This site on a YraN family protein from Alicyclobacillus poses a mixed chemical problem. A helical face sets greasy side chains among polar and charged ones, and beside it lie a strand with backbone groups open to hydrogen bonding and the tail of the chain. A binder has to cover the hydrophobic surface without stranding the polar groups.

Target sequence: MTRQETGRIAEEFACQYLTRTLGWTVLERNWRCRVGELDIVANDRGVLVVVEVRSRSGPAFGSPAESIAGAKAHQLQRLVPFLLNYLHRTDAQPLRIDAVAVYVRFGQITSFDHIRNLGL

Starting nanobody: EVQLVESGGGLVQPGGSLRLSCTASGMIRSIIYMGWYRQAPGNQRELAATIYSDGSTYYADSVKGRFTISRDKNTVYLQMNSLKPEDTAVYYCHLLASISGELSWFYWGQGTQVTVSS

The two are predicted to dock like this:
């Protein structure tokens, strides 16, 4: 399984987890602007949530939180003004950045972690 | 409660300058970024400039080189030089801030009119 296929499977799993298990509404997938891209943008009962999806195969090095926190959270924050302009959001709104780390082994999803509130 | 208070708008001739300011008040734990959007009549709102907590900035191509965003604590400024009629718009201050708990909040000012006309 290619890295592209693994990433696509992980994103689809994350999207189904967010919608079917958590009851969130997915607003955008693979959203792009001139300064970058966001994997999933969702609404959790009035909270706008940017969700970064990561897939990993084989034995993990470090925690998914450590691999996503810090610099990646800062990168994602930089896109927020563009996202809010795109969504035409003009009222005060709560916002959160989450990650979903999906573990894939032998072509199968073996587990995942949902890490809430990265680096805000 | 967080509030944004904008000032500095007005009427100016082409080639002139204006300085907008916006102060965030209330119980704010940290500011993630501040910036300015603008909306000309009949157009969609556009992001004009942003300053992030690390001091880095973004400028739209339409204002780059003429506008300078800066920040002092909870106040953001937009120095607008070499103004053109195309810069005529309502300018909105915006802010992403951590207040308390696990959430951040995005806030908007009421807008201040900038008119560039001969």
């Amino acid at each position: 399984m290619t890295r592209q296929e693994t990433g696509r499977i992980a994103e689809e799993f994350a999207c189904q987890y967010l919608t079917r298990t958590l009851g969130w509404t997915v607003l955008e997938r693979n959203w792009r602007c001139r300064v970058g891209e966001l994997d999933i943008v969702a609404n959790d009962r009035g909270v706008l949530v940017v969700v970064e999806v990561r897939s990993r195969s084989g034995p993990a090095f470090g925690s998914p939180a450590e691999s996503i926190a810090g610099a990646k959270a800062h990168q994602l924050q930089r896109l927020v003004p563009f996202l809010l302009n795109y969504l035409h959001r003009t009222d005060a709104q709560p916002l959160r950045i989450d990650a979903v780390a999906v573990y894939v082994r032998f072509g199968q999803i073996t587990s995942f972690d949902h890490i809430r509130n990265l680096g805000l | 409660e967080v509030q944004l208070v904008e000032s500095g708008g007005g009427l100016v001739q082409p080639g002139g300058s204006l300085r907008l300011s916006c102060t965030a008040s209330g119980m704010i734990r940290s500011i993630i970024y501040m910036g300015w959007y603008r909306q000309a009549p009949g157009n969609q709102r556009e992001l004009a400039a942003t300053i992030y907590s690390d001091g880095s900035t973004y400028y739209a191509d339409s204002v780059k080189g003429r506008f300078t965003i800066s920040r002092d604590k909870n106040t953001v400024y937009l120095q607008m030089n070499s103004l053109k009629p195309e810069d005529t718009a309502v300018y909105y201050c915006h802010l992403l801030a951590s207040i308390s708990g696990e959430l951040s909040w995005f806030y908007w000012g009421q807008g201040t009119q900038v008119t560039v006309s001969s």

Residues are numbered sequentially along each chain, not by an antibody scheme. Every structure here is computed, and every gain, loss or tie is an estimate from calculation rather than a measurement.

In the starting model, the binder's CDR1, CDR2 and framework meet the target helix from Q77 to N85, while CDR3 pairs backbone to backbone with target Q93 and L95. Each mutant is made from the best design so far, the baseline, and compared with it.

## Mutant 1: L96Y+S104R

L96Y+S104R is predicted to bind worse than the starting design. Both positions are in CDR3, where binder L96 rests against V80 on the target helix and binder S104 hydrogen bonds through its backbone to target L95. The mutant has no reliable pose, so there are no new contacts to read. Both replacements add bulk, and this result alone cannot say which is responsible. Neither is kept.

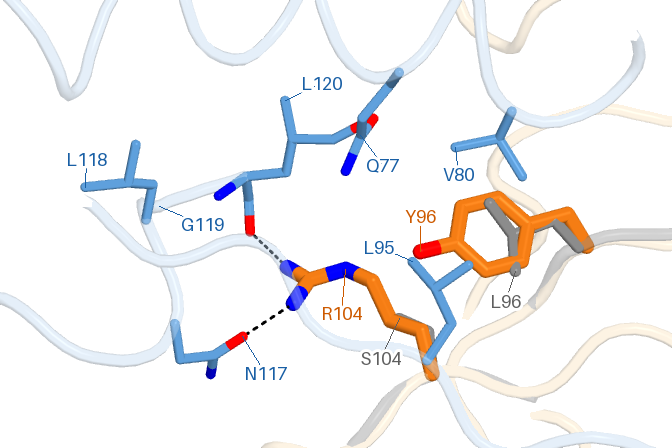
L96Y and S104R near target Q77, V80, L95 and L120, with old side chains in gray, new ones in orange and target residues in blue. Only one of the repeated predictions is pictured each time, with dashes for its possible hydrogen bonds; the text goes by what most predictions agree on, which may be fewer bonds.

## Mutant 2: L103R

L103R scores far below the baseline. In the starting design this CDR3 leucine lies against V47, P94 and R96 of the target's strands. With arginine, the model cannot place the binder with confidence. A plausible reading is that a positive charge is poorly suited to a largely nonpolar patch that already has a target arginine beside it. Leucine stays.

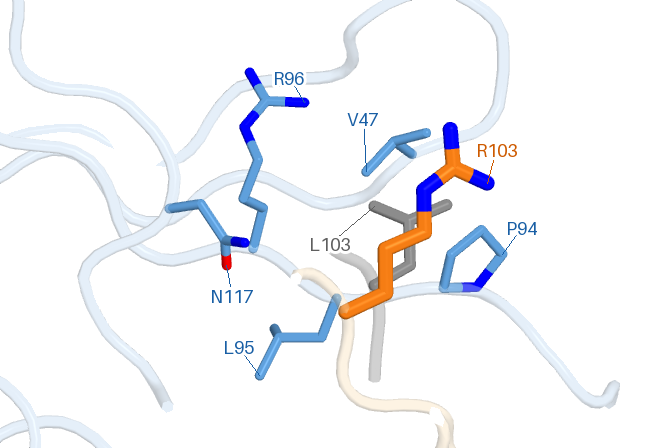
L103R with target V47, P94, L95, R96 and N117.

## Mutant 3: Y107K

Y107K is expected to help. The CDR3 tyrosine touches A92 in a target loop, and the lysine does the same, so the contacts do not explain the gain. They do suggest that an aromatic ring is unnecessary here, since the hydrocarbon stem of lysine can cover a small alanine while its charge remains free to meet water. K107 joins the baseline.

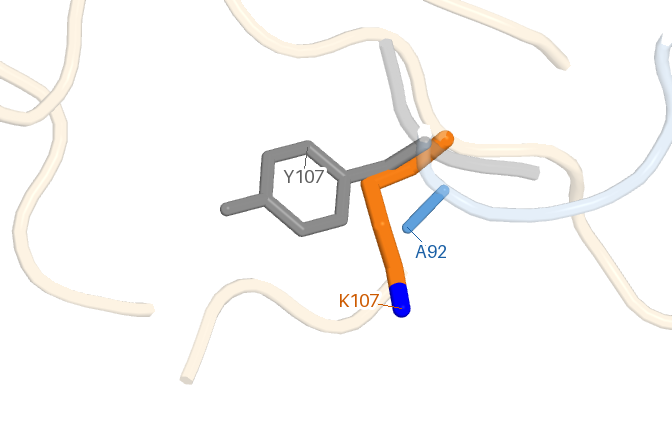
Y107K beside target A92.

## Mutant 4: S104R

S104R, now on its own, scores above the baseline. Serine offers only the backbone pairing with target L95. Arginine keeps that pairing, lies along target L95, I97 and L120, and hydrogen bonds to target Q77 and the backbone of L118. Nearby, binder F106 picks up a contact with target L95.

The gain probably comes from the two-part chemistry of arginine, with a long stem for the hydrophobic residues and a guanidinium tip for the polar groups beyond them. It also makes L96Y the likelier source of trouble in mutant 1, although that mutant lacks K107. R104 is carried forward.

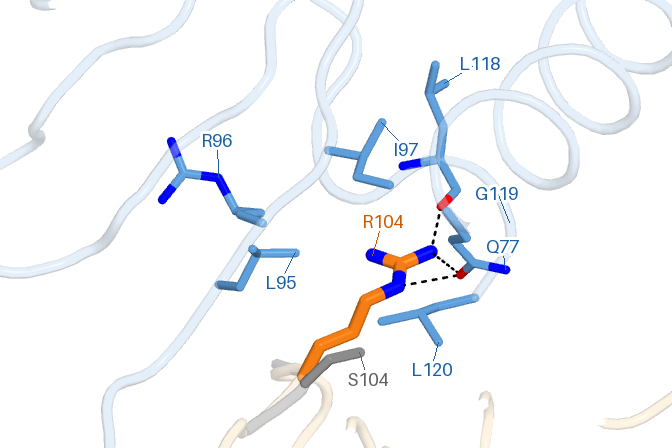
S104R among target Q77, L95, I97, L118 and L120.

## Mutant 5: S56T

S56T leaves the prediction about where it was. The CDR2 serine hydrogen bonds to R78 on the target helix, and threonine preserves both the hydroxyl and the bond. Its extra methyl group finds no new partner, which fits the tie. The baseline keeps serine.

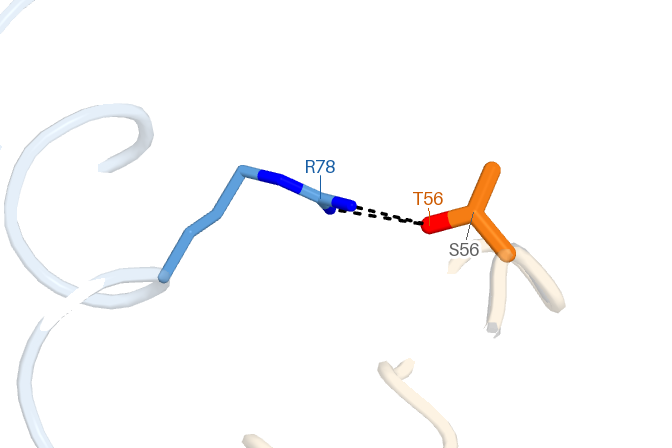
S56T next to target R78.

## Mutant 6: S56M

S56M also scores level with the baseline. Methionine gives up the hydrogen bond to target R78 and leans against that residue instead. Either the packing makes up for the lost bond, or neither contributes much. The replacement is not adopted.

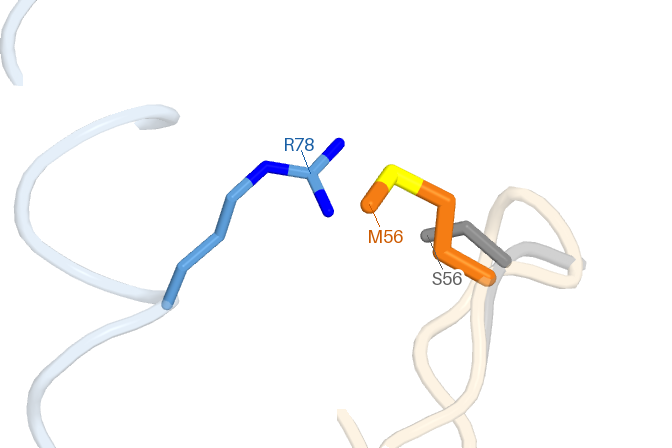
S56M next to target R78.

## Mutant 7: Y33L+S98A

Y33L+S98A is predicted to bind far better. In CDR1, binder Y33 covers target V80 and P81, whereas leucine contacts only P81. In CDR3, position 98 just grazes target L120 as either serine or alanine.

The wider changes are elsewhere. Binder F106 gains packing on V80 and P81 of the target helix and gives up side-chain contacts with target R89, Q93 and L95. Binder R45 adds a hydrogen bond to the backbone of target R89. The smaller residue at 33 may make room for F106 to settle onto the helix, but the replacements arrive together and neither can take the credit alone. Both enter the baseline.

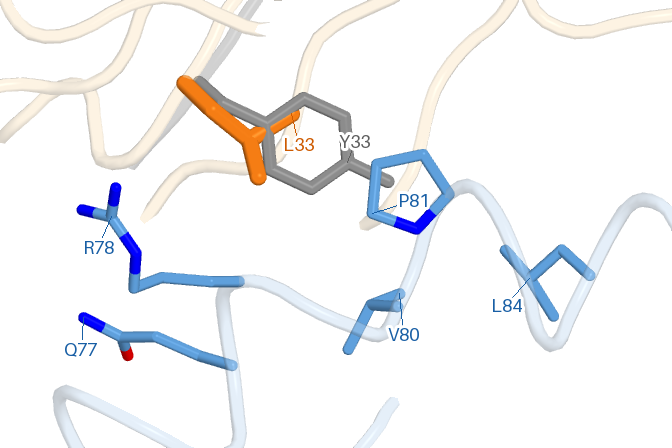
Y33L against the target helix, with Q77, R78, V80, P81 and L84.

## Mutant 8: A98V

A98V is expected neither to help nor to hurt. Valine turns the binder's glancing touch on target L120 into real packing, yet the design gains nothing. L120 is the final residue of the target chain, and further contact with a possibly mobile end may be worth little. Alanine remains.

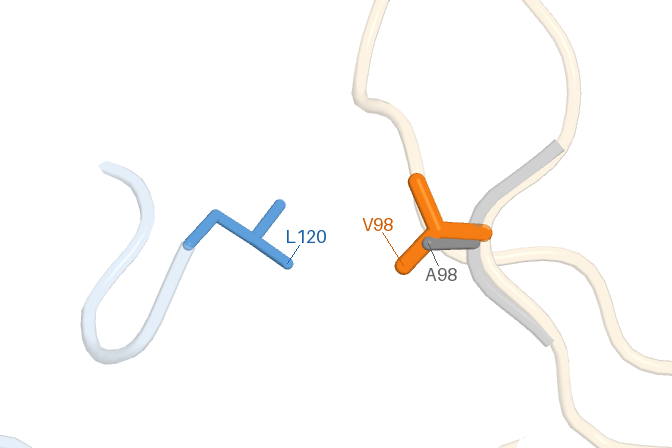
A98V beside target L120.

## Mutant 9: Y52E+Y58L

Y52E+Y58L scores below the baseline. Both tyrosines belong to CDR2. Y52 lies against target R78 and hydrogen bonds to its backbone; glutamate stays in contact but trades that bond for a salt bridge. Position 58 touches target F82 as either tyrosine or leucine.

The framework shifts too. Binder Y37 moves its hydrogen bond from the backbone of target P81 to that of F82, binder L47 leaves P81, and binder R45 loses its bond to target R89. New packing appears between binder H94 and target P81, and between binder R104 and target Q77. The broad rings may seat the binder on the helix better than the smaller pair does, though their roles cannot be separated. Both tyrosines stay.

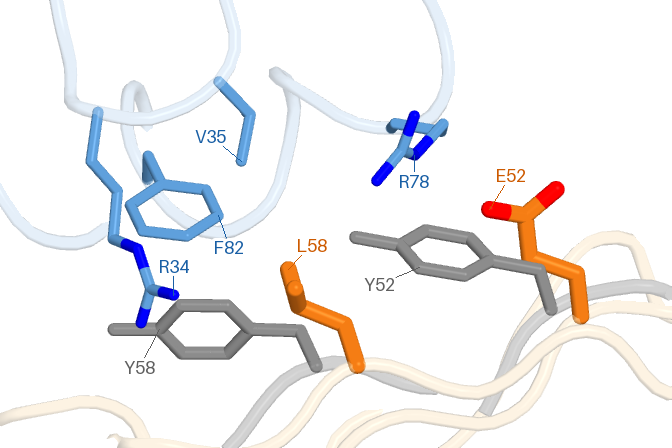
Y52E and Y58L with target R34, V35, R78 and F82.

## Mutant 10: A98L

With A98L, predicted binding is essentially unchanged. Leucine packs against target L120, which alanine only brushes, but binder R104 loses its own contact with that residue. Binder L103 also comes away from target R96, and binder W108 drops its hydrogen bond to the backbone of target D91. As with valine, added bulk at 98 brings no net benefit, and alanine is retained.

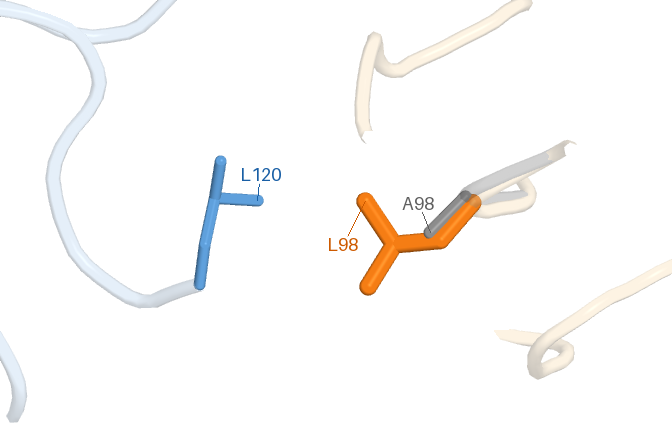
A98L beside target L120.

## Mutant 11: R104E

R104E is expected to hurt. Glutamate preserves the backbone pairing with target L95, the hydrogen bond to Q77 and the contact with L120. It loses the packing on target L95 and I97 and the bond to the L118 backbone. Binder R45, L103 and F106 also lose contacts, with target R89, R96 and V80 respectively.

A shorter, acidic side chain cannot donate a hydrogen bond to a backbone carbonyl, and it offers less hydrocarbon to the strand. Reaching Q77 is apparently not enough to match arginine, which stays.

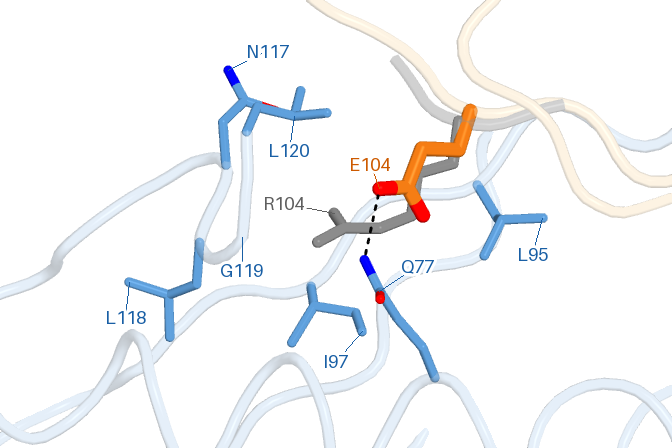
R104E among target Q77, L95, I97, L118 and L120.

## Mutant 12: S56M

S56M, tried on the baseline that now carries L33 and A98, again makes no appreciable difference. Packing on target R78 replaces the hydrogen bond as before, and binder L103 gains a contact with target V47. Position 56 appears tolerant in both backgrounds, and serine is kept.

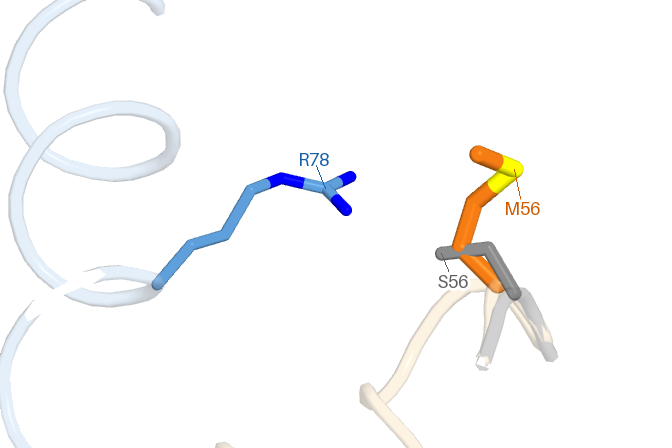
S56M with target R78.

## Mutant 13: L33V+R104S

L33V+R104S is predicted to bind far worse. Valine in CDR1 only skims target Q77 and P81, where leucine packs against P81. Serine at 104 keeps the backbone pairing and some packing with target L95 but cannot reach Q77, I97, L118 or L120. Binder R45 and W108 lose hydrogen bonds to the target backbone at R89 and D91, while binder H94 gains a contact with target P81.

Mutant 4 suggests that losing arginine accounts for part of the drop, and the share due to valine is unknown. Neither replacement is kept.

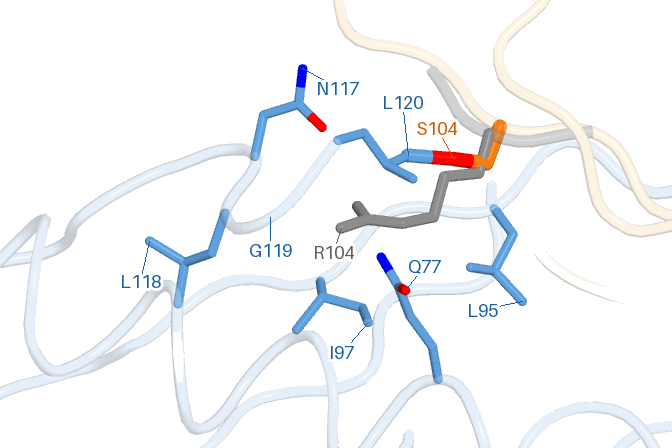
R104S among target Q77, L95, I97, L118 and L120.

## Mutant 14: L103V

L103V scores about the same as the baseline. Leucine at this stage packs only on target R96, and valine exchanges that for light touches on target V47, P94, L95, N117 and L120. Close packing at 103 thus seems dispensable, which suggests that the difficulty with L103R lies in the charge or length it introduces. The baseline is unchanged.

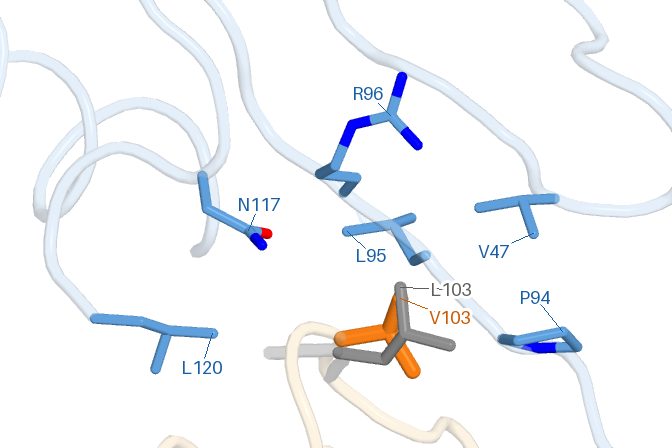
L103V with target V47, P94, L95, R96, N117 and L120.

## Mutant 15: L96R+L103F

L96R+L103F is expected to hurt severely. In the baseline, these CDR3 leucines contact target V80 and target R96 respectively. The mutant yields no trustworthy pose. A charge forced against V80 could be costly, and so could a rigid ring at 103, but the two are not tested apart. Both leucines remain.

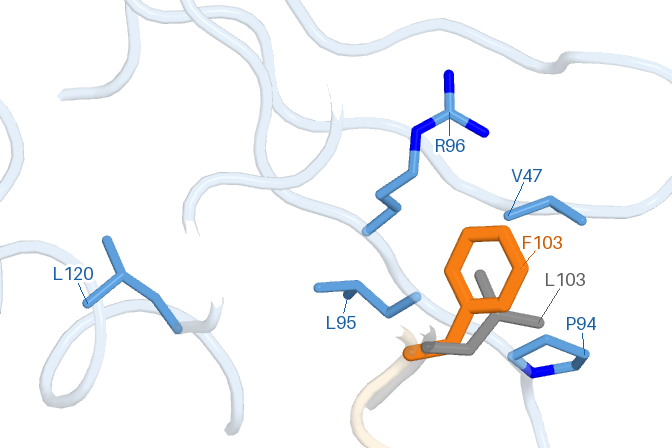
L103F with target V47, P94, L95, R96 and L120.

## Mutant 16: D54E+R104G

D54E+R104G scores far below the baseline. In CDR2, either acid at 54 forms a salt bridge with target R78. Glycine at 104 retains only the backbone pairing with target L95, and every side-chain contact of the arginine disappears. Binder R29 and I32 now reach target L120 and binder W108 meets target L84, but W105 leaves target Q93 and W108 loses its bond to target D91.

Since the salt bridge survives, the missing arginine is the likelier cause, perhaps compounded by the flexibility of glycine in a paired strand. D54E is not tested alone, however. Neither replacement is adopted.

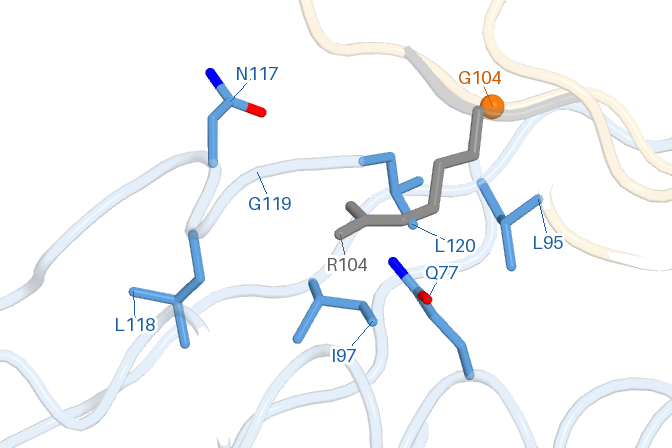
R104G among target Q77, L95, I97, L118 and L120.

## What this target wants

The best design is mutant 7, which carries Y33L+S98A+S104R+Y107K. It is predicted to bind far better than the start, with a confidently modelled interface.

Final nanobody: EVQLVESGGGLVQPGGSLRLSCTASGMIRSIILMGWYRQAPGNQRELAATIYSDGSTYYADSVKGRFTISRDKNTVYLQMNSLKPEDTAVYYCHLLAAISGELRWFKWGQGTQVTVSS

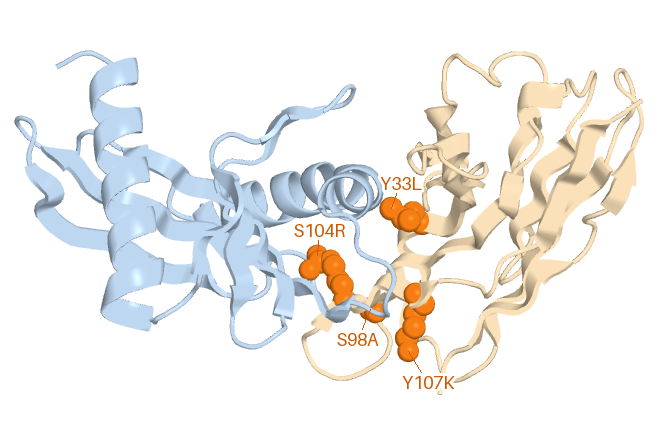
The whole final complex, with the target in pale blue, the binder in pale orange and the side chains that differ from the start as orange spheres.

The predictions favor a CDR3 that pairs with the target strand at Q93 and L95 and adds side-chain contacts to that pairing. The clearest preference is for arginine at binder 104, spanning target L95, I97 and L120 and hydrogen bonding to Q77 and the L118 backbone. On the helix, the favored design covers target V80, P81 and L84 with binder L33, L96 and F106, with L33 supported only in combination with A98. Binder Y52 and D54 engage target R78, and Y58 covers F82. Framework residues Y37, R45, L47, D61 and W108 complete the modelled interface, though none is varied here.

Lysine is favored over tyrosine at binder 107, for reasons the contacts leave open. There is latitude at 56 (serine, threonine or methionine), at 98 (alanine, valine or leucine) and at 103 (leucine or valine). The predictions argue against arginine at 103 and against shorter or acidic residues at 104. Less firmly, because the evidence comes from paired replacements, they also disfavor bulky or charged residues at 96 and the loss of both CDR2 tyrosines at 52 and 58.